Antibody mutations against a YdhG-like domain-containing protein

The antibody fragment studied here covers a mostly helical surface of a YdhG-like domain-containing protein. Methionine and valine side chains lie among lysines, arginines and glutamines, with a glutamate-bearing loop to one side.

Target sequence: MSKREVDSYIANQSEPNKSNLKLMRQLILEIEPTLKQGIAYGIPAFKLDKDVVCGIAARKNGCSFYPFSGSVLAALRTDLVKYKQTKSALHFQTPLPKTLVRKLMTQRMVQIMVKKKRK

Starting heavy-chain and light-chain variable domains: VH: QVQLVQSGAEVKKPGASVKVSCKASGYTFTNLFINWMRQAPGQGLEWMGWIYPYYGDTKYADKFQGRVTFTLDTSISTAYMELSRLRSDDTAVYYCARFNFYDLYFDYWGQGTLVTVSS VL: DVVMTQSPLSLPVTLGQPASISCRSSQSIVPTSIFTSLHWYLQKPGQSPQLLIYKISNRASGVPDRFSGSGSGTDFTLKISRVEAEDVGVYYCMQQTLATSTFGQGTKLEIK

This is the structural model for those sequences.
């Protein structure tokens, strides 16, 4: 069900967004194969248990990566200096580097863990 | 070059408290967790917990909950571990280590601080 | 809580002979996960622990190729193809998550 919805979302996009989203989905699942994919907030999203780790979306011009936290983007400011951002999204015209996506996902999971484990 | 430098050896009486410092250099102090471990003479390594300077949050291993406190002075890039109500079996070498959560291991360790608890 | 069990706890070895240390986790480890992994540390006499093998099978910088790590699921192995005098110390396996660290009991390697 959830994979099928993501397939449908991506299939409805024009090139080059369609191809870039396919590659990004593959990359995210290569980085963490245990993630569950589906639609959240109207876009493809990737969850560990009930927590949303990241999402991807098509835009009119290019694609966006969502770590679902502005503090994740702030924590990685030096790694992100050459990328455009809006709000809590990282924009891309070609797939993001694997090392950068891994950092974004890991930082998000640290944030989730810290907020859940607050003393 | 990353370096963690701990405070010197301490001798304490039972019932006292000890505060061990760990000064970090060579990286942005807020970026990564500082973990604390200890090792009693002739015994194995024991994880005590962590502090994440970026958020200020802590986690303590169950064995030490209620007796240990981790704090920071970010102005001098220093983490502290305070252990209260000391017992003779708290005699150990105490280590700080930087946790690289992007790679999931301790990449740099302090030199260790011997705390001796004796009457 | 995760429990890491090492075997043997004491390992006397003749110089030049192979050595093998086993580590069992109470919880399964997915080899490709970025949120959980298994590592090996060596603590030489009088020193802080040092990373030997990370993510099951990757040698840390400067570690000789006579050291190798393997395993999956709950069962992991560290092997030394030919033990040298500098290999003396205590070997720890460790399961690491984003939230917790769990060391095995340690295996003391000694030269006979």
């Amino acid at each position: 069900m959830s994979k099928r919805e993501v397939d449908s979302y991506i299939a409805n996009q024009s090139e080059p967004n369609k191809s870039n989203l396919k590659l990004m989905r593959q990359l995210i699942l290569e980085i963490e194969p245990t993630l569950k994919q589906g639609i959240a907030y109207g876009i493809p999203a990737f969850k560990l248990d009930k927590d949303v780790v990241c999402g991807i979306a098509a835009r009119k011009n290019g694609c966006s990566f969502y770590p679902f936290s502005g503090s994740v983007l702030a924590a990685l400011r030096t790694d992100l200096v050459k990328y455009k951002q809006t709000k809590s999204a990282l924009h891309f015209q070609t797939p993001l580097p694997k090392t950068l996506v891994r950092k974004l996902m890991t930082q998000r999971m640290v944030q989730i863990m810290v907020k859940k484990k607050r003393k | 070059q990353v370096q963690l430098v701990q405070s010197g050896a301490e001798v304490k009486k039972p019932g006292a408290s000890v505060k061990v410092s760990c000064k970090a250099s060579g990286y942005t102090f807020t970026n990564l967790f500082i973990n604390w471990m200890r090792q009693a003479p002739g015994q194995g390594l024991e994880w005590m917990g962590w502090i994440y300077p970026y958020y200020g949050d802590t986690k303590y291993a169950d064995k030490f909950q209620g007796r240990v406190t981790f704090t920071l002075d970010t102005s001098i890039s220093t983490a502290y571990m305070e252990l209260s109500r000391l017992r003779s079996d708290d005699t150990a070498v105490y280590y700080c280590a930087r946790f690289n959560f992007y790679d999931l291991y301790f990449d740099y360790w302090g030199q260790g601080t011997l705390v001796t608890v004796s009457s | 809580d995760v429990v890491m069990t090492q075997s043997p706890l004491s390992l006397p070895v003749t110089l030049g002979q192979p050595a093998s240390i086993s580590c069992r986790s109470s919880q399964s480890i997915v080899p490709t996960s970025i949120f959980t992994s298994l590592h090996w540390y060596l603590q030489k006499p009088g020193q802080s622990p040092q990373l030997l093998i990370y993510k099951i099978s990757n040698r840390a910088s400067g570690v000789p190729d006579r050291f190798s790590g393997s395993g999956s699921g709950t069962d992991f192995t560290l092997k030394i193809s030919r033990v040298e005098a500098e290999d003396v110390g205590v070997y720890y396996c460790m399961q690491q998550t984003l939230a917790t660290s769990t060391f095995g009991q340690g295996t003391k390697l000694e030269i006979k």

All structures and binding outcomes here are computed, not measured. Numbering runs sequentially along each chain and follows no antibody scheme. Binder residues are marked heavy-chain or light-chain, and all other numbered residues belong to the target. Each mutant is made from, and compared with, the working design, the best so far.

1. Q: We need a binder at least as good as the working design. Does light-chain Leu98→Thr clear that bar? A: No, it is predicted to fall far short. This CDR-L3 leucine rests against Met109. Threonine, shorter and more polar, may cover the methionine poorly, but the mutant yields no reliable structure to check.

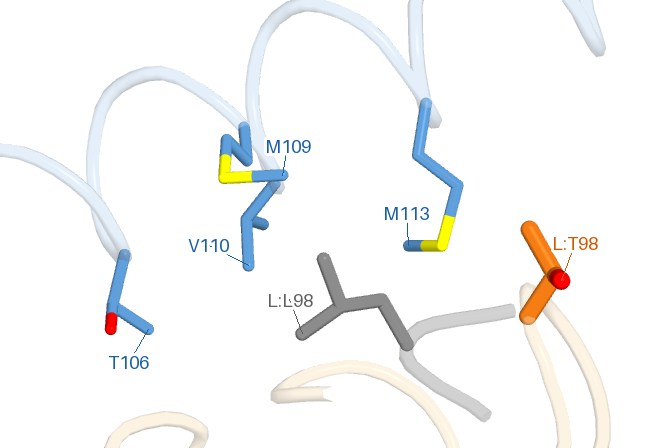
Light-chain Leu98→Thr near Met109 and Val110, with the old side chain gray, the new one orange and target residues blue. Each close-up shows one of several predicted models, with close polar atoms joined by dashes; the description keeps to bonds found in a majority of the models.

2. Q: Is heavy-chain Asp57→Tyr bad news for binding? A: Yes, the prediction is bad news. In CDR-H2, the aspartate lies against Val114 and forms a salt bridge with Arg118. Neutral tyrosine keeps only the Val114 contact, so the lost charge pair is a likely cause.

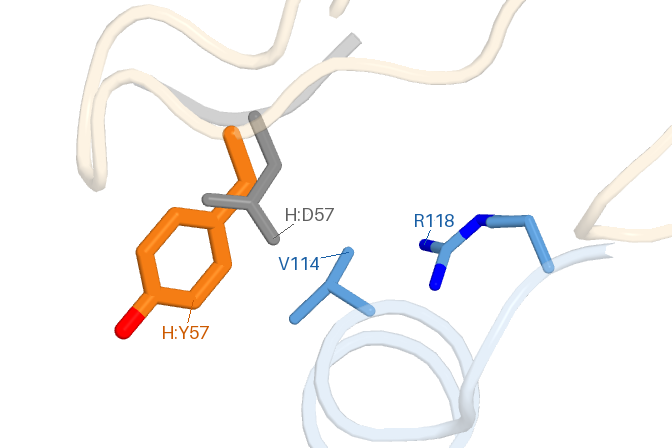
Heavy-chain Asp57→Tyr beside Val114 and Arg118.

3. Q: Should light-chain Ile34→Tyr be considered a downgrade? A: No, it is computed to be a lateral move, and isoleucine stays. Both residues at this CDR-L1 position lean on Ile31 and Arg102. Tyrosine trades a backbone hydrogen bond to Glu32 for bonds to Lys98 and the Ile31 backbone, apparently an even exchange.

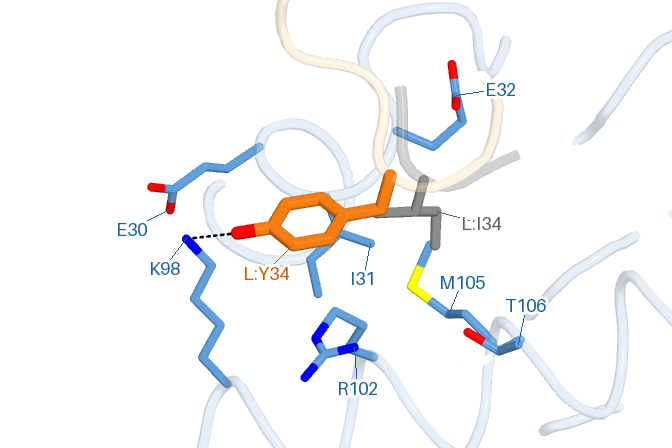
Light-chain Ile34→Tyr with Ile31, Glu32, Lys98 and Arg102.

4. Q: Might heavy-chain Asn31→Lys bind more poorly? A: No, better binding is expected, and it becomes the working design. The CDR-H1 asparagine has no steady partner, whereas the longer lysine grazes Ala75 and Thr78, and heavy-chain Tyr55 settles against Ser71. These modest contacts explain little, though attraction to nearby Asp79 may contribute.

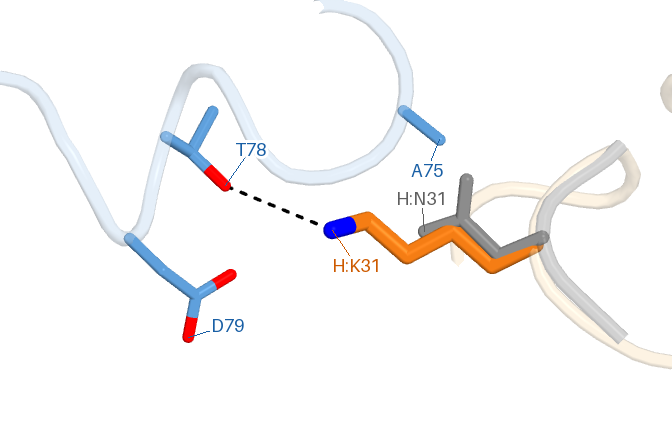
Heavy-chain Asn31→Lys near Ala75, Thr78 and Asp79.

5. Q: Does heavy-chain Tyr54→Lys at least match the working design? A: No, it falls short in the prediction. The CDR-H2 ring covers Ala75, which lysine only skims. Neighboring heavy-chain Tyr55 loses its hold on Ser71 and Gln111, suggesting that one tyrosine helps position the other.

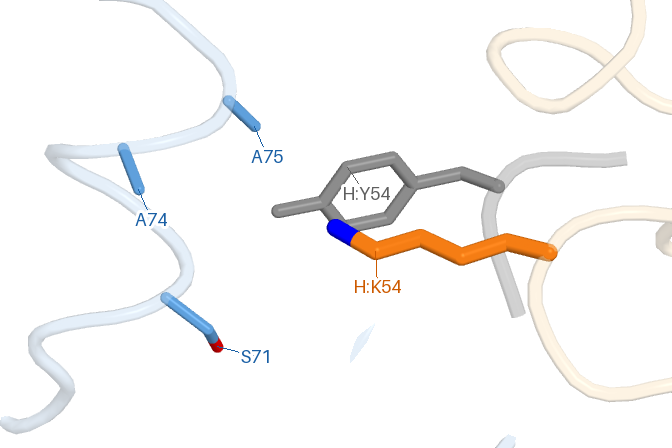
Heavy-chain Tyr54→Lys beside Ser71, Ala74 and Ala75.

6. Q: Does heavy-chain Asp103→Glu spell bad news? A: No, it is good news for predicted binding, and glutamate is carried forward. Either acid at this CDR-H3 position forms a salt bridge with Arg102. The extra methylene may let the pair sit more comfortably, and light-chain Phe35 gains contact with Thr106.

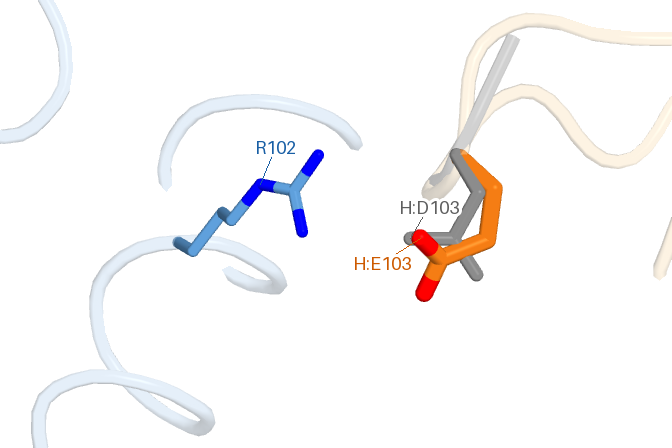
Heavy-chain Asp103→Glu with Arg102.

7. Q: Is light-chain Ile34→Pro a downgrade? A: Yes, a large one is predicted. Isoleucine touches Ile31 and Arg102 and hydrogen-bonds through its backbone to Glu32. Proline, which has no backbone amide hydrogen to donate, merely brushes Glu32. Losing both the packing and the bond probably accounts for the drop.

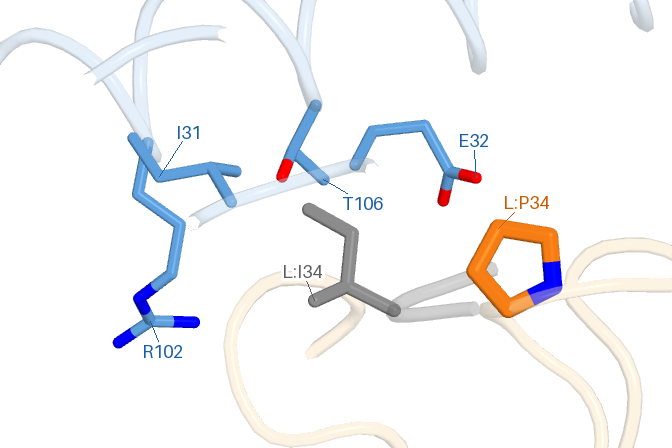
Light-chain Ile34→Pro near Ile31, Glu32 and Arg102.

8. Q: Should we expect poorer binding from heavy-chain Phe101→Tyr? A: Yes, much poorer binding is expected. The CDR-H3 ring still meets Gln107 and Val110, and even adds a hydrogen bond to Gln107. Elsewhere, however, heavy-chain Tyr54 and Tyr55 lose contacts with Ser71, and heavy-chain Tyr102 leaves Leu76. Accommodating the hydroxyl may disturb these other rings.

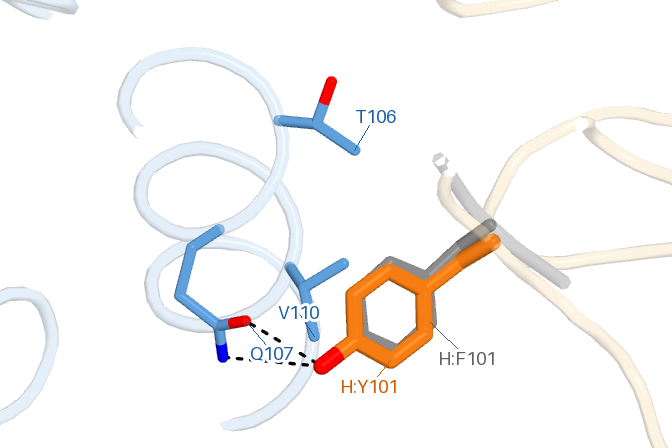
Heavy-chain Phe101→Tyr beside Thr106, Gln107 and Val110.

9. Q: Does heavy-chain Tyr102→Leu clear the bar? A: No, it is computed to miss by a wide margin. This CDR-H3 tyrosine nestles among Leu76, Lys103 and Thr106, hydrogen-bonding to Gln107 and, through its backbone, to Arg102. Leucine lacks both ring and hydroxyl, a plausible cause, although the mutant cannot be placed on the target with confidence.

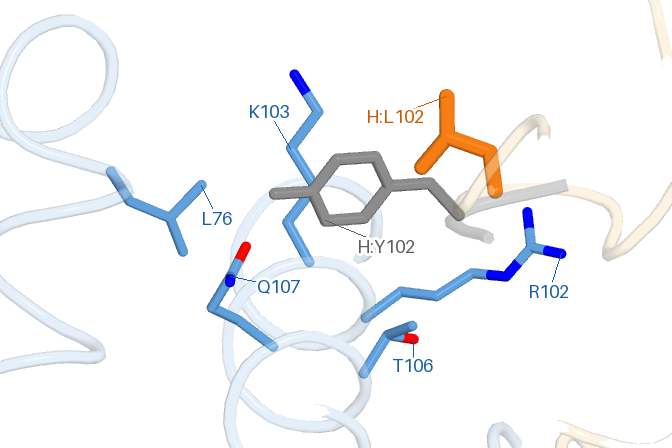
Heavy-chain Tyr102→Leu, laid onto the earlier design's pose, with Leu76, Lys103, Thr106 and Gln107.

10. Q: Is light-chain Thr32→Asp bad news? A: Yes, very bad news for modelled binding. The CDR-L1 threonine sits against Pro33, and aspartate exchanges that contact for a backbone hydrogen bond to Arg102. The effects seem to spread: heavy-chain Lys31 loses the salt bridge to Asp79 that it makes in the working design, and heavy-chain Tyr54 and Tyr55 lose Ser71 contacts.

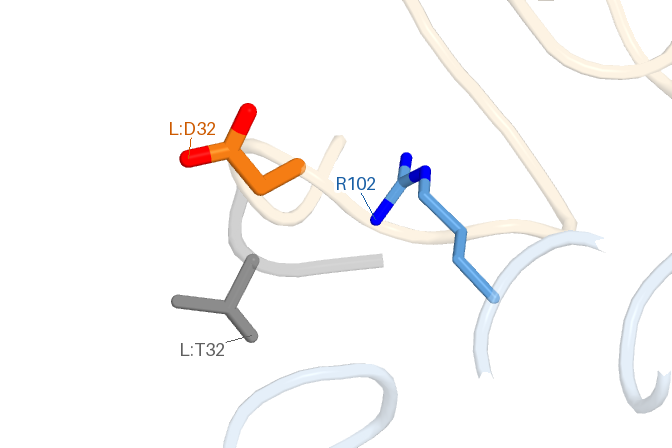
Light-chain Thr32→Asp near Arg102, with the old binder laid onto the new pose.

11. Q: Should we count light-chain Ile34→His as a downgrade? A: Yes, a predicted downgrade. Histidine hydrogen-bonds to the Ile31 backbone but gives up isoleucine's bond to Glu32 and its fit against Ile31 and Arg102. Light-chain Thr32 and Ser33 also lose contacts. Tyrosine keeps that fit while proline and histidine do not, so packing appears to matter here.

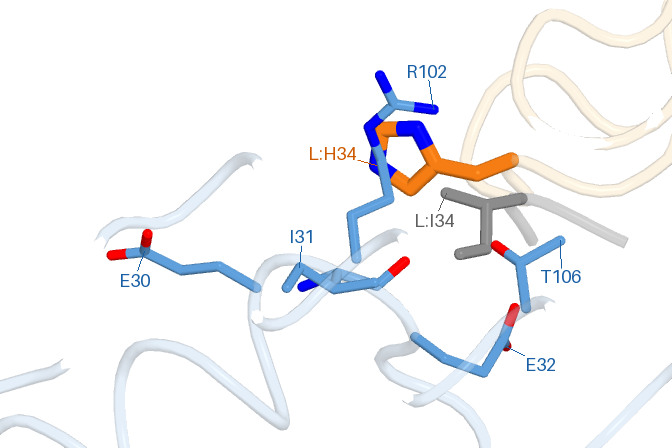
Light-chain Ile34→His with Ile31, Glu32 and Arg102.

12. Q: Might light-chain Leu98→Glu weaken binding? A: Yes, far weaker binding is expected. Leucine now covers Met109 and Val110, whereas glutamate turns to Met113, and heavy-chain Trp50 loses its contact there. Together with the threonine mutant, this suggests that the greasy patch needs a nonpolar partner.

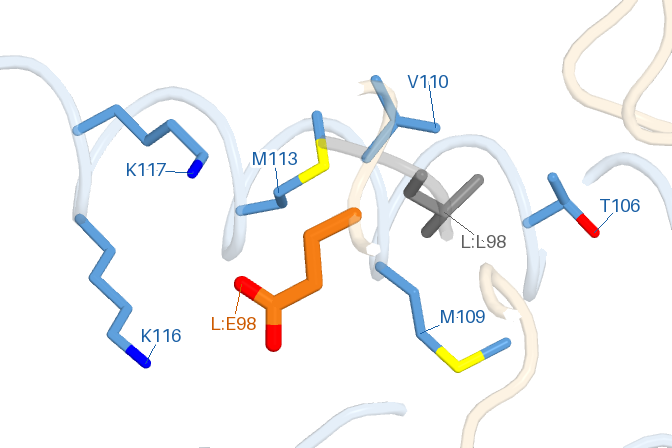
Light-chain Leu98→Glu beside Met109, Val110 and Met113.

13. Q: Is heavy-chain Phe33→Met at least as good as the working design? A: Yes, it is predicted to surpass it, and takes its place. The CDR-H1 phenylalanine presses on Val110 and Met113, which methionine scarcely reaches, while heavy-chain Tyr54 gains packing against Ser71. A flexible side chain may let its neighbors settle, but the contacts do not clearly explain the gain.

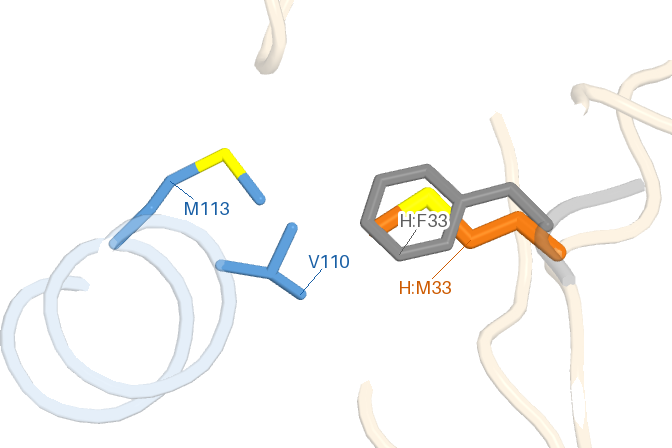
Heavy-chain Phe33→Met near Val110 and Met113.

14. Q: Is heavy-chain Asp57→Tyr bad news in this updated working design? A: Yes, the prediction is very bad. Tyrosine now touches both Val114 and Arg118, as aspartate does, but makes no salt bridge, and heavy-chain Tyr54 and Tyr55 lose hydrogen bonds to Ser71. Touching the arginine seems no substitute for pairing with its charge.

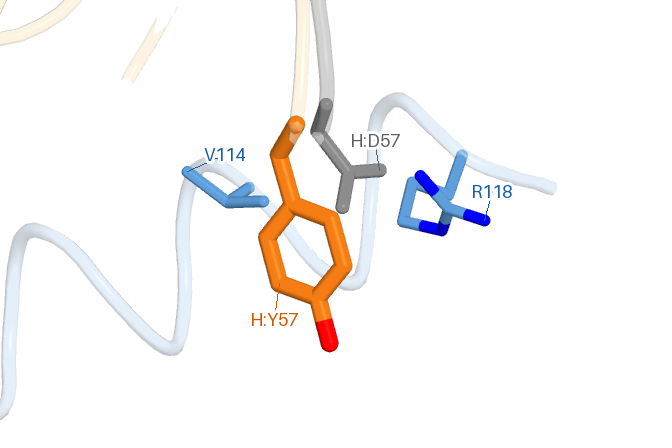
Heavy-chain Asp57→Tyr with Val114 and Arg118.

15. Q: Does heavy-chain Phe101→Asp amount to a downgrade? A: Yes, a steep one is computed. The ring's fit against Gln107 and Val110 gives way to faint contact with Thr106 and Gln107, and the binder shifts on the target. Since tyrosine also fares badly, this site appears to prefer a wholly nonpolar side chain.

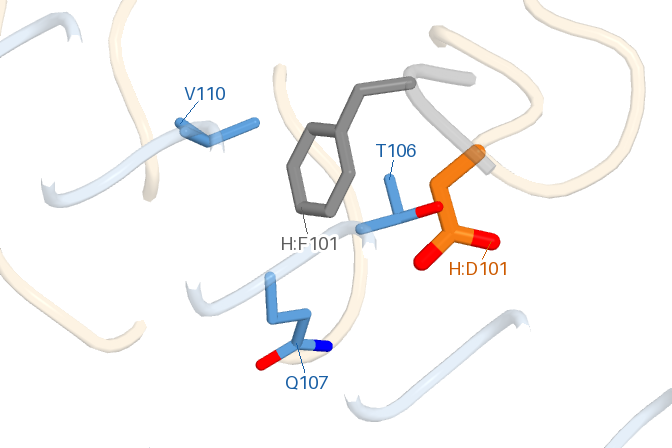
Heavy-chain Phe101→Asp near Thr106, Gln107 and Val110.

16. Q: Might heavy-chain Lys31→Asn bind less well? A: Yes, poorer binding is expected, so lysine stays. Restoring the original asparagine replaces the salt bridge to Asp79 with a glancing touch on Ala75. This supports the idea that lysine helps through its reach and positive charge.

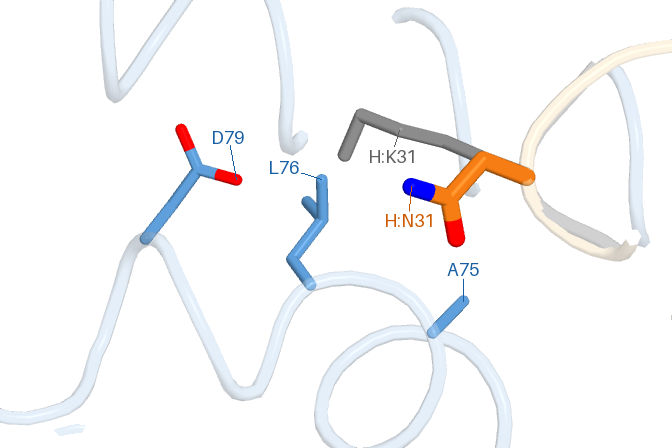
Heavy-chain Lys31→Asn beside Ala75, Leu76 and Asp79.

17. Q: Does heavy-chain Tyr54→Lys clear the bar in the present working design? A: No, it is predicted to fall far short. Tyrosine now lies against Ser71 and Ala75 and hydrogen-bonds to their backbones, while lysine only grazes them and Gln107. Heavy-chain Tyr55 lets go of Ser71 and heavy-chain Lys31 loses its salt bridge. Having more contacts to lose may explain the larger penalty this time.

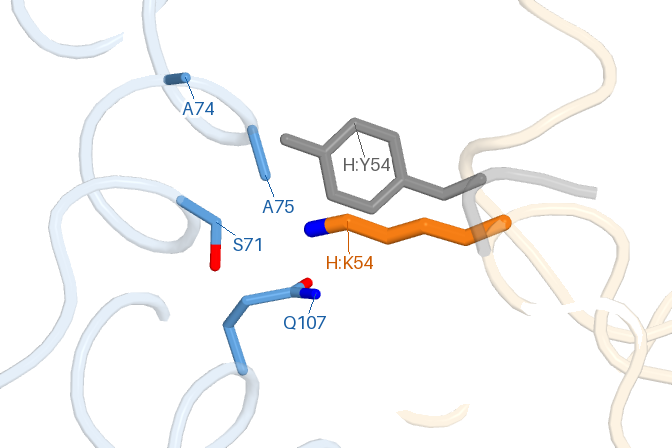
Heavy-chain Tyr54→Lys with Ser71, Ala75 and Gln107.

The best design overall carries heavy-chain Asn31→Lys/Phe33→Met/Asp103→Glu, with the light chain unchanged. It is predicted to bind far better than the start, and its interface is modelled with confidence.

Final sequences: VH: QVQLVQSGAEVKKPGASVKVSCKASGYTFTKLMINWMRQAPGQGLEWMGWIYPYYGDTKYADKFQGRVTFTLDTSISTAYMELSRLRSDDTAVYYCARFNFYELYFDYWGQGTLVTVSS VL: DVVMTQSPLSLPVTLGQPASISCRSSQSIVPTSIFTSLHWYLQKPGQSPQLLIYKISNRASGVPDRFSGSGSGTDFTLKISRVEAEDVGVYYCMQQTLATSTFGQGTKLEIK

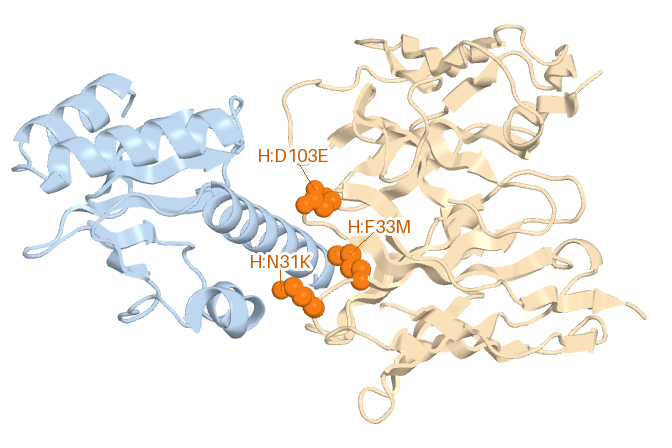
The whole final complex, with the target pale blue, the binder pale orange and side chains that differ from the start as orange spheres.

What, then, does this target want? Over Met109, Val110 and Met113, the predictions favor nonpolar cover, especially from heavy-chain Phe101 and light-chain Leu98, with methionine preferred to phenylalanine at heavy-chain position 33. They favor heavy-chain Tyr54 against Ser71 and Ala75, and heavy-chain Tyr102 against Leu76 and Gln107, each combining packing with hydrogen bonds. At light-chain position 34, either isoleucine or tyrosine serves against Ile31.

Around this core, the predictions favor complementary charges: heavy-chain Lys31 for Asp79, heavy-chain Asp57 for Arg118 and heavy-chain Glu103 for Arg102. They disfavor polar replacements over the hydrophobic patch, removal of those tyrosine rings, aspartate at light-chain position 32, and proline or histidine at light-chain position 34. A new hydrogen bond is a poor guide on its own, since several mutants gain one, lose contacts elsewhere and are predicted to bind worse.